The target is a DUF3574 domain-containing protein from Sphingomonadales.

Target sequence: MEYTHISRIYFGMAIPSGGAVSKEDWAAFEAENIAAYFPDGYTVLPAEGAWRDTDTGQTIHEPTIVVEVAHDGSAQTQAAIRIVATIYKTLFHQQAVMVQTARAEVGFI

Starting minibinder: MSKKLSKEEREEIERLIKEVDELLEIAENLFEQFMEENPDKKDKKEFQKIIGKIQMALLKLRKKLEKMLAGQ

Computed backbone of the complex, before any changes:
Amino acid sequence: MEYTHISRIYFGMAIPSGGAVSKEDWAAFEAENIAAYFPDGYTVLPAEGAWRDTDTGQTIHEPTIVVEVAHDGSAQTQAAIRIVATIYKTLFHQQAVMVQTARAEVGFI
Amino acid sequence: MSKKLSKEEREEIERLIKEVDELLEIAENLFEQFMEENPDKKDKKEFQKIIGKIQMALLKLRKKLEKMLAGQ
Repeated sequence: MEYTHISRIYFGMAIPSGGAVSKEDWAAFEAENIAAYFPDGYTVLPAEGAWRDTDTGQTIHEPTIVVEVAHDGSAQTQAAIRIVATIYKTLFHQQAVMVQTARAEVGFI
Repeated sequence: MSKKLSKEEREEIERLIKEVDELLEIAENLFEQFMEENPDKKDKKEFQKIIGKIQMALLKLRKKLEKMLAGQ
């Protein structure tokens, strides 16, 4: 794989109906989806996000997990990113999952 | 090494890639619909496993088709 892109997938841990994505739920999601679709590697970055809830108009602050993947920009990789984001959105009732993709010079030293 | 593809063979592979992309979109839509409409946690988990296998197989097929085009 020739690395020319970096994607970041932002997984908010709050559930709009109440509660949060547990450590166990995240571990299962990561093992079943992130590791399965990105076997060449990925990085998990803890973060804190803030989003406007479109139903209430209130700002929600939530723990967020960012998964970073270096890739070749292929349609296959873009589809994999979309698939894991959609699975998470559906399983944990998210309003949206933010995905950022940028061109990058990626090297391994 | 693959041998060089004819124009007709290249066009057929490109058409198959488009069909795979359409099936991926269908699978995503079916997943969202089933998960939203079905209250049974066991059925949801079973369906997630089935659709996940289908999505993975489609992506693997797509990757093989792209390699055939690139191996020219």

Nothing here was measured: all structures and outcomes are computed predictions.

The first variant put valine in place of the binder's Phe31, isoleucine in place of Gln48 and alanine in place of Arg62. On the target, Phe31 had rested against Ile87 and Thr90, Gln48 against Leu91, and Arg62 against Gln76. In the model, binding appeared no better or worse, so the starting design remained the reference. The pose shifted: Ile48 covered target Ile87, Thr90 and Leu91, and new polar links reached Tyr37 and Asp40, but Val31 and Ala62 made little contact and the binder's glutamates left target Thr86. Gains and losses may have cancelled.

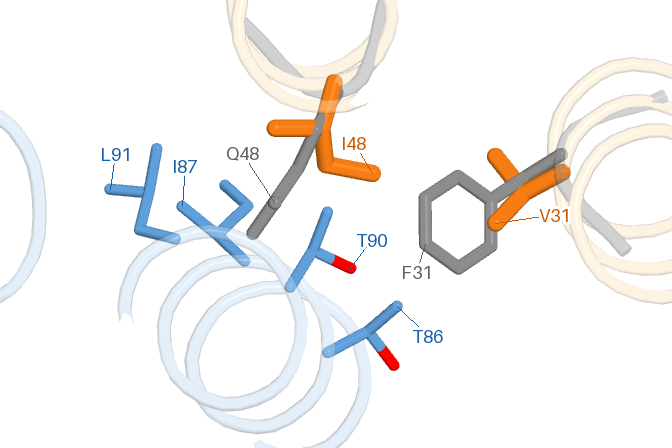
Isoleucine at 48 and valine at 31 near target Thr86, Ile87, Thr90 and Leu91, with the old binder overlaid on the new pose (old side chains gray, new orange, target blue). These views use one predicted model apiece and draw its polar contacts as dashes; only those that persist from model to model count as bonds in the text.

Next came phenylalanine in place of Leu24, valine in place of Gln48 and threonine in place of Glu66. The old residues had grazed target Ile83 and leaned on Leu91 and Gln76, respectively. Versus the reference, the variant was predicted to bind far worse. No reliable complex emerged, and the blame could not be assigned to one mutation.

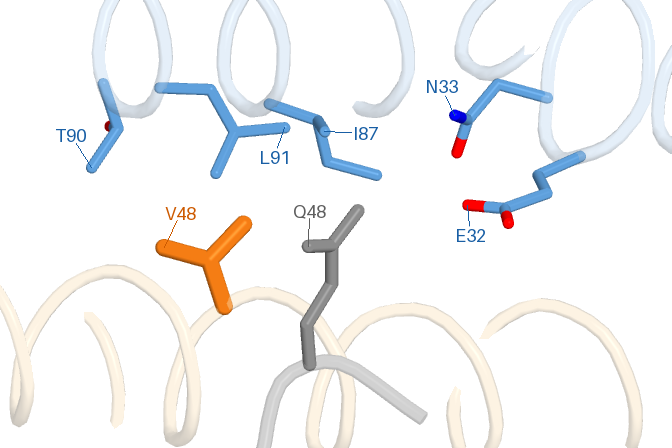
Valine at binder position 48, with target Asn33, Ile87 and Leu91.

Tyrosine was then tried in place of Gln55, which lay against target Ile83 from the binder's second helix. The predicted consequence was a large loss of binding. The binder's placement became uncertain, perhaps because the ring was too bulky for this site.

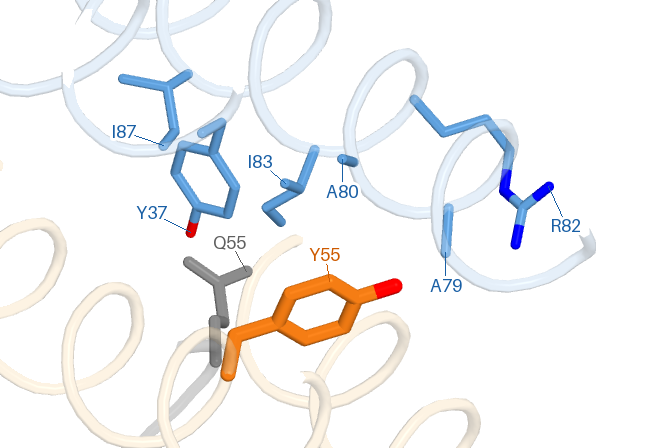
Tyrosine at binder position 55, with target Tyr37, Ile83 and Ile87.

Another variant carried only leucine in place of Gln48, the neighbor of target Leu91. With it, modelled binding was much weaker than for the reference, and no dependable pose was found. A hydrophobic neighbor was apparently not enough to make leucine suitable here.

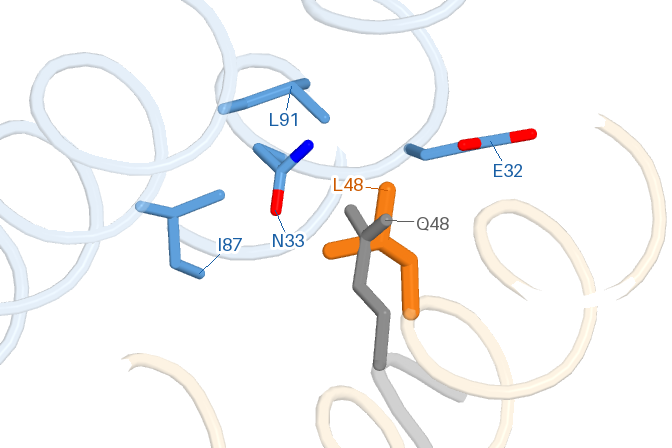
Leucine at binder position 48, with target Asn33, Ile87 and Leu91.

Arginine in place of Glu28 was combined with methionine in place of Phe31 and phenylalanine in place of Gly52. Glu28 had formed a salt bridge with target Arg82 and a hydrogen bond with Thr86, Phe31 had met Ile87 and Thr90, and Gly52 had brushed Tyr37. In the model, these mutations left the binder far worse at binding, without a trustworthy pose. Repulsion from target Arg82 was one plausible cause, though not isolated.

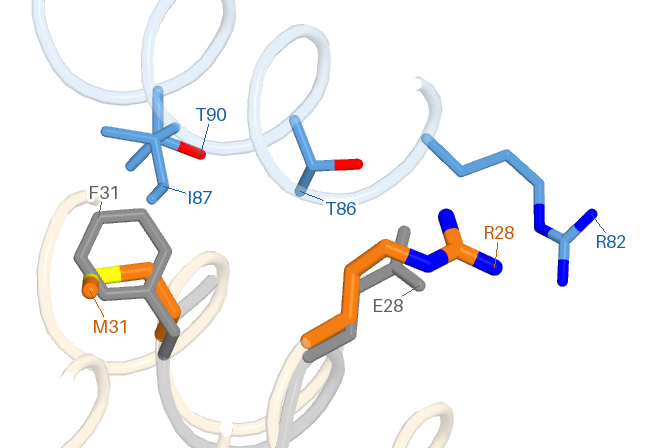
Arginine at 28 and methionine at 31, with target Arg82, Thr86, Ile87 and Thr90.

Isoleucine went in place of Met35, a first-helix residue resting on target Thr90. Against the reference, predicted binding was worse. The complex was poorly defined; the shorter, branched side chain may have lacked methionine's reach.

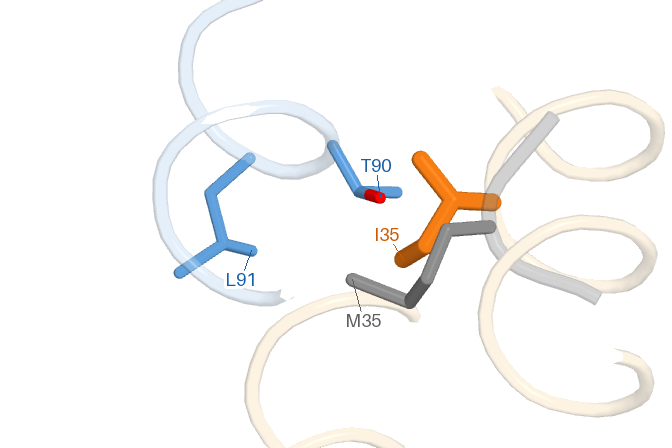
Isoleucine at binder position 35, with target Thr90 and Leu91.

The following variant had lysine in place of Leu24, leucine in place of Glu28 and aspartate in place of the binder's Glu32. Leu24 had skimmed target Ile83, both glutamates had touched Thr86, and Glu28 had paired with Arg82. The computed effect on complex formation was a large loss, with no credible pose. Removing the salt bridge while adding a positive charge nearby may have contributed.

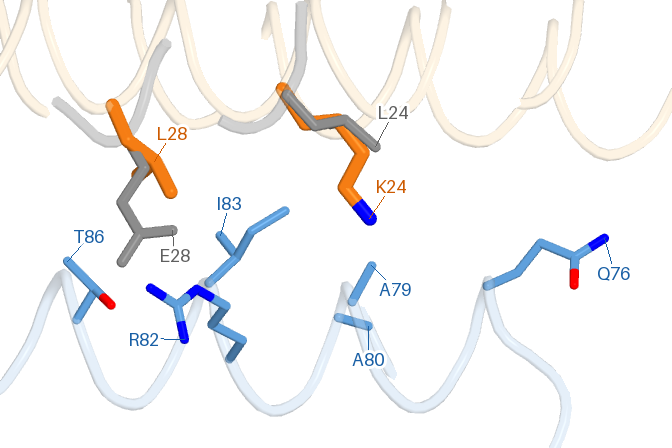
Leucine at 28 and lysine at 24, overlaid on the earlier pose, with target Arg82, Ile83 and Thr86.

Arginine was tested alone in place of the binder's Glu32, which sat against target Thr86. With this mutation, binding was expected to be weaker than for the reference. The model settled on no firm arrangement, and a long, positive side chain may have been a poor match for the small threonine.

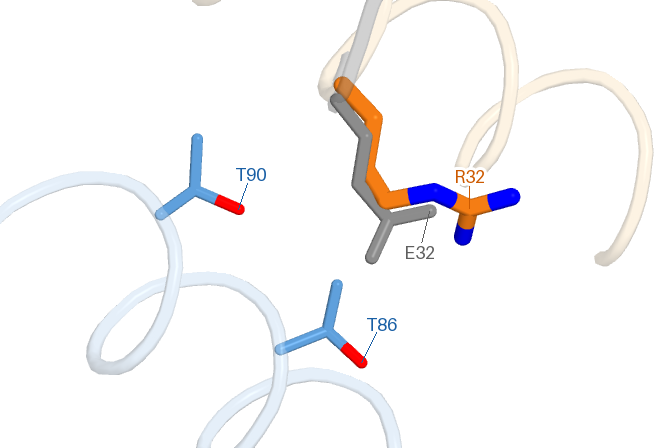
Arginine at binder position 32, with target Thr86 and Thr90.

Serine in place of Gln55 shortened the side chain that met target Ile83. The binder appeared far worse at binding in the model and could not be placed reliably. Serine may have given up packing, and it also favors helices less than glutamine does.

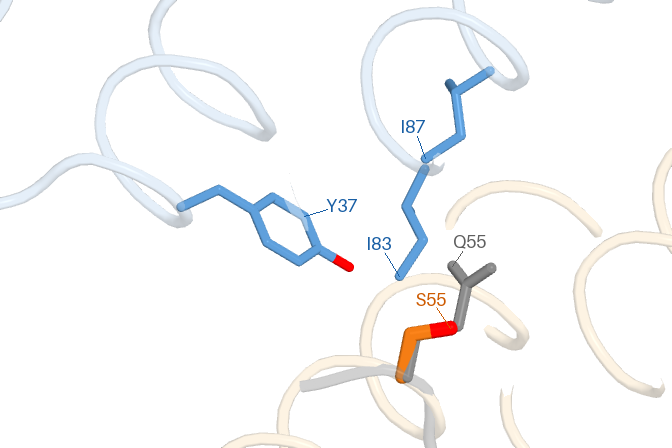
Serine at binder position 55, with target Tyr37, Ile83 and Ile87.

Glutamine in place of Glu28 kept the shape but removed the charge of the residue engaging target Arg82 and Thr86. Compared with the reference, it was predicted to bind worse. Although the pose was too uncertain to inspect, so conservative a mutation suggested that the charge itself mattered.

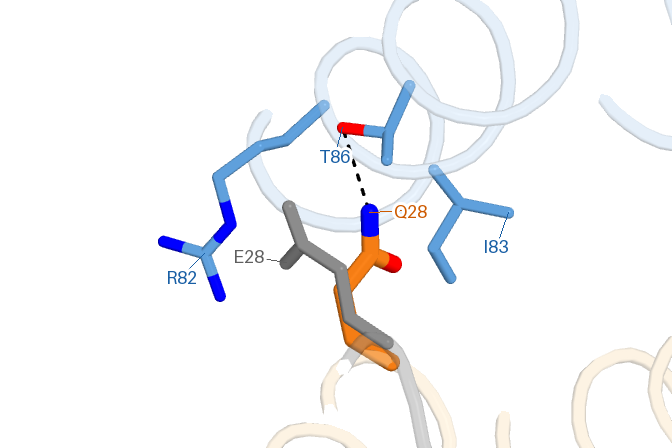
Glutamine at binder position 28, with target Arg82, Ile83 and Thr86.

Tyrosine in place of Glu28 brought an aromatic ring to those same target residues, Arg82 and Thr86. The modelled result was a large loss of binding, again without a convincing pose. Like every other replacement here, tyrosine lacked the negative charge needed to pair with Arg82.

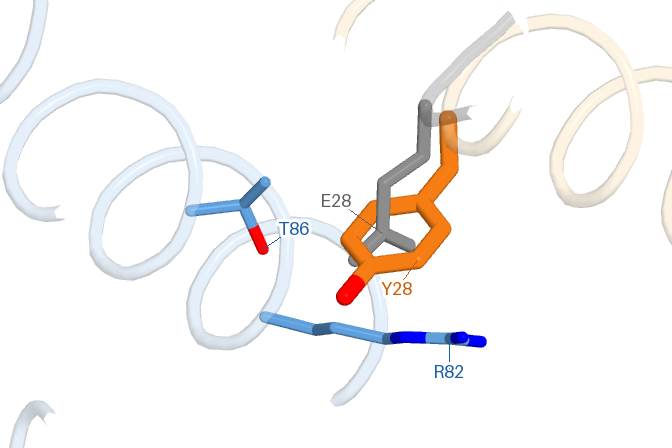
Tyrosine at binder position 28, with target Arg82 and Thr86.

Isoleucine was then put in place of the binder's Glu32, beside target Thr86. With it, predicted binding was far stronger, and this variant became the reference. Ile32 still rested on Thr86, so no new partner explained the gain. A compact hydrophobic side chain probably suited threonine's methyl group better than the charged ones tried here.

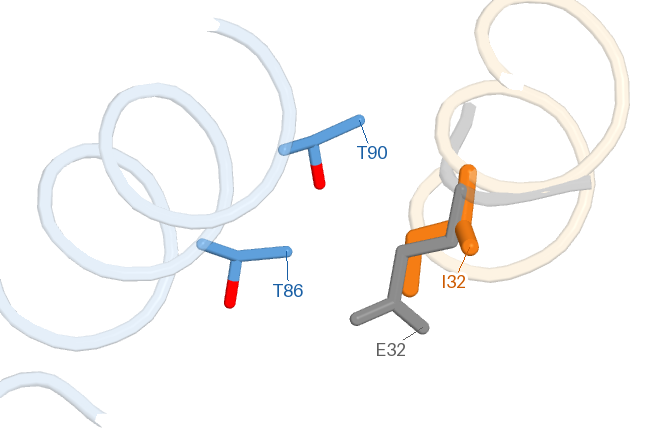
Isoleucine at binder position 32, with target Thr86 and Thr90.

On that background, leucine went in place of Met56, which lay over target Ala36 and Tyr37. In the model, this left the binder worse at binding. Leu56 touched the same residues, so the contacts did not account for the decline.

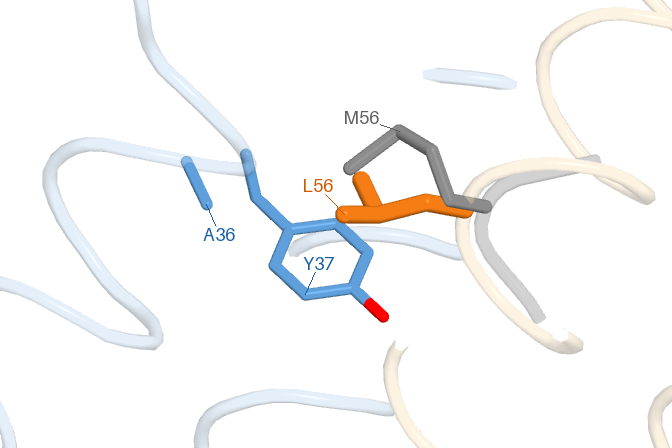
Leucine at binder position 56, with target Ala36 and Tyr37.

Leucine was next tried in place of Arg62, which leaned on target Gln76. Versus the reference, the variant was predicted to bind better, and it was carried forward. Leu62 met target Ala75 as well as Gln76, the binder's Leu59 extended to Gln76 and Ala79, and its Gln55 gained a hydrogen bond to Tyr37. A shorter, nonpolar side chain may have let the second helix sit more snugly.

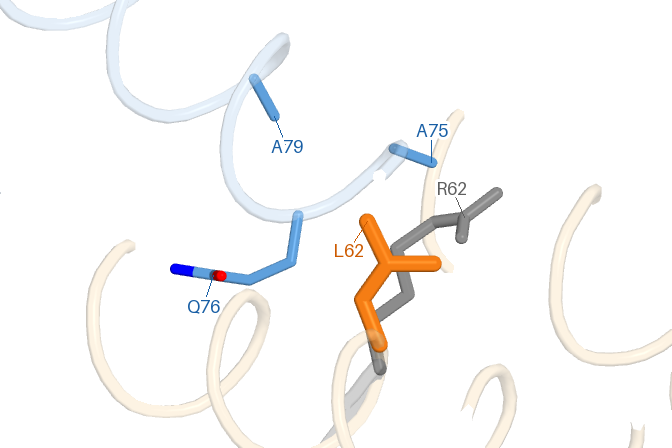
Leucine at binder position 62, with target Ala75, Gln76 and Ala79.

Isoleucine in place of Glu12 altered a first-helix position with no lasting target contact. The computed effect on binding was negligible, and the mutation was not kept. Ile12 also stayed clear of the target, the likely reason, although the binder's Glu28 traded packing on target Thr86 for Ile83.

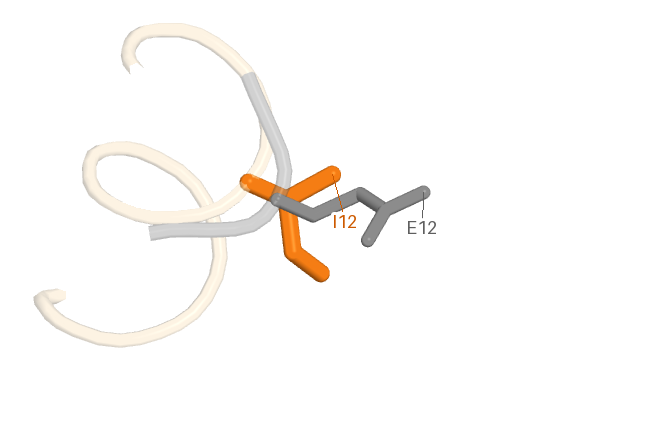
Isoleucine at binder position 12, with no target residue close enough to draw.

Histidine in place of Gln48 came with asparagine in place of Gly52 and alanine in place of Gln55. In the reference, Gln48 only grazed target Asn33, Ile87 and Leu91, Gly52 brushed Tyr37, and Gln55 touched Ile83 and hydrogen-bonded to Tyr37. With these mutations, modelled binding was stronger, and the variant became the reference.

His48 hydrogen-bonded to target Asn33, while Asn52 bonded to Asn33, Tyr37 and the backbone of the target's Glu32. Asn52 and Ala55 both lay against Tyr37. On the first helix, Leu24 and Glu28 settled onto target Ile83, and Glu25 formed a salt bridge with Arg82. The polar network may have made the long side chain at 55 dispensable, but no mutation could be credited alone.

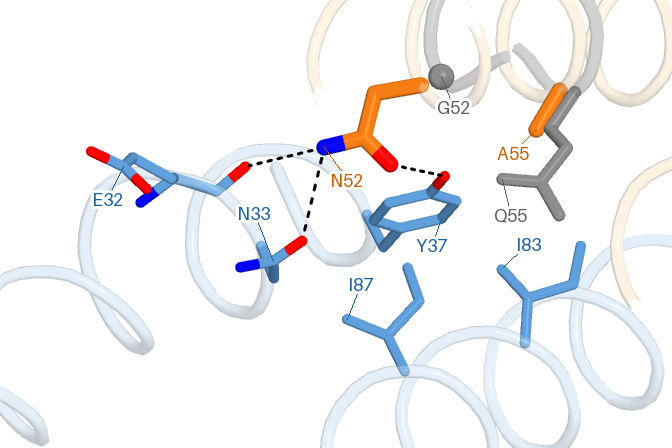
Asparagine at 52 and alanine at 55, with target Glu32, Asn33, Tyr37 and Ile83.

Glutamine in place of both Leu16 and Asp21 was combined with leucine in place of Met56. Leu16 had no steady target contact, Asp21 paired with target Arg82, and Met56 covered Ala36 and Tyr37. In the model, binding appeared about the same, and the reference stood. Leu56 kept methionine's partners, Gln16 stayed away, and Gln21 merely brushed target Ala75. The binder's Met35 reached target Leu91, but Leu24 left Ile83 and Glu25 lost Arg82. The contacts did not explain why these losses cost so little.

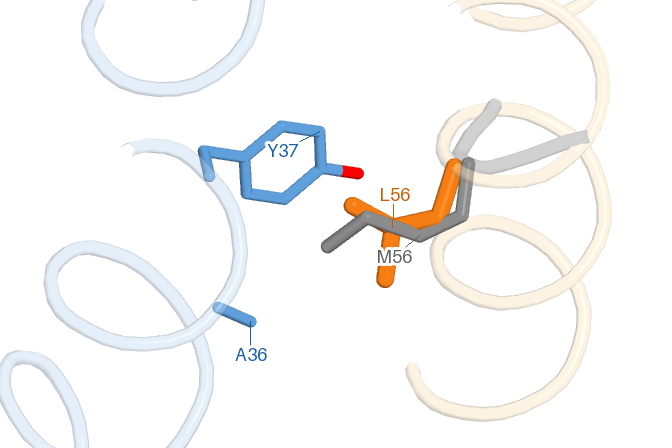
Leucine at binder position 56, beside target Ala36 and Tyr37.

The best design overall carried Ile32, His48, Asn52, Ala55 and Leu62. It had a confidently modelled interface and was predicted to bind far better than the start.

Final sequence: MSKKLSKEEREEIERLIKEVDELLEIAENLFIQFMEENPDKKDKKEFHKIINKIAMALLKLLKKLEKMLAGQ

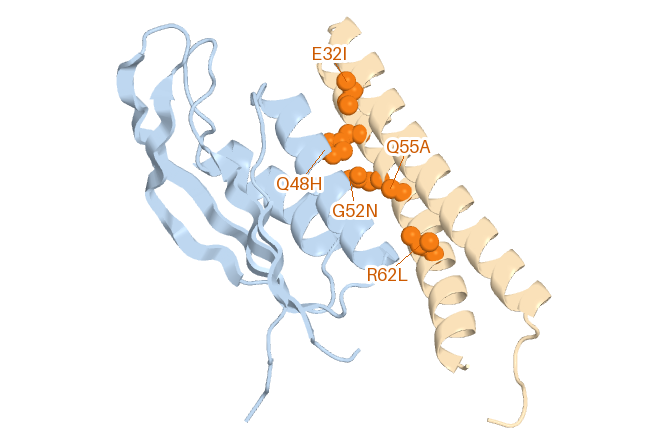
The whole final complex, with the target pale blue, the binder pale orange and side chains that differ from the start as orange spheres.

The predictions favor a first helix that offers negative charge to target Arg82, chiefly through Glu28, with Asp21 and Glu25 in support. The same helix covers target Ile83, Thr86, Ile87, Thr90 and Leu91 with hydrophobic Leu24, Phe31, Ile32 and Met35; isoleucine at 32 gave the largest predicted gain.

On the second helix, they favor His48 and Asn52 as hydrogen-bonding partners for target Asn33 and Tyr37, together with a small Ala55. Nonpolar Met56, Leu59 and Leu62 cover the target's Ala36, Tyr37 and the stretch from Ala75 to Ile83, while Glu66 bonds to the backbone of Ala75 and Gln76. They argue against removing the charge at binder position 28, placing a charge at 32, or making lone swaps to isoleucine at 35, leucine at 48 or 56, or tyrosine or serine at 55.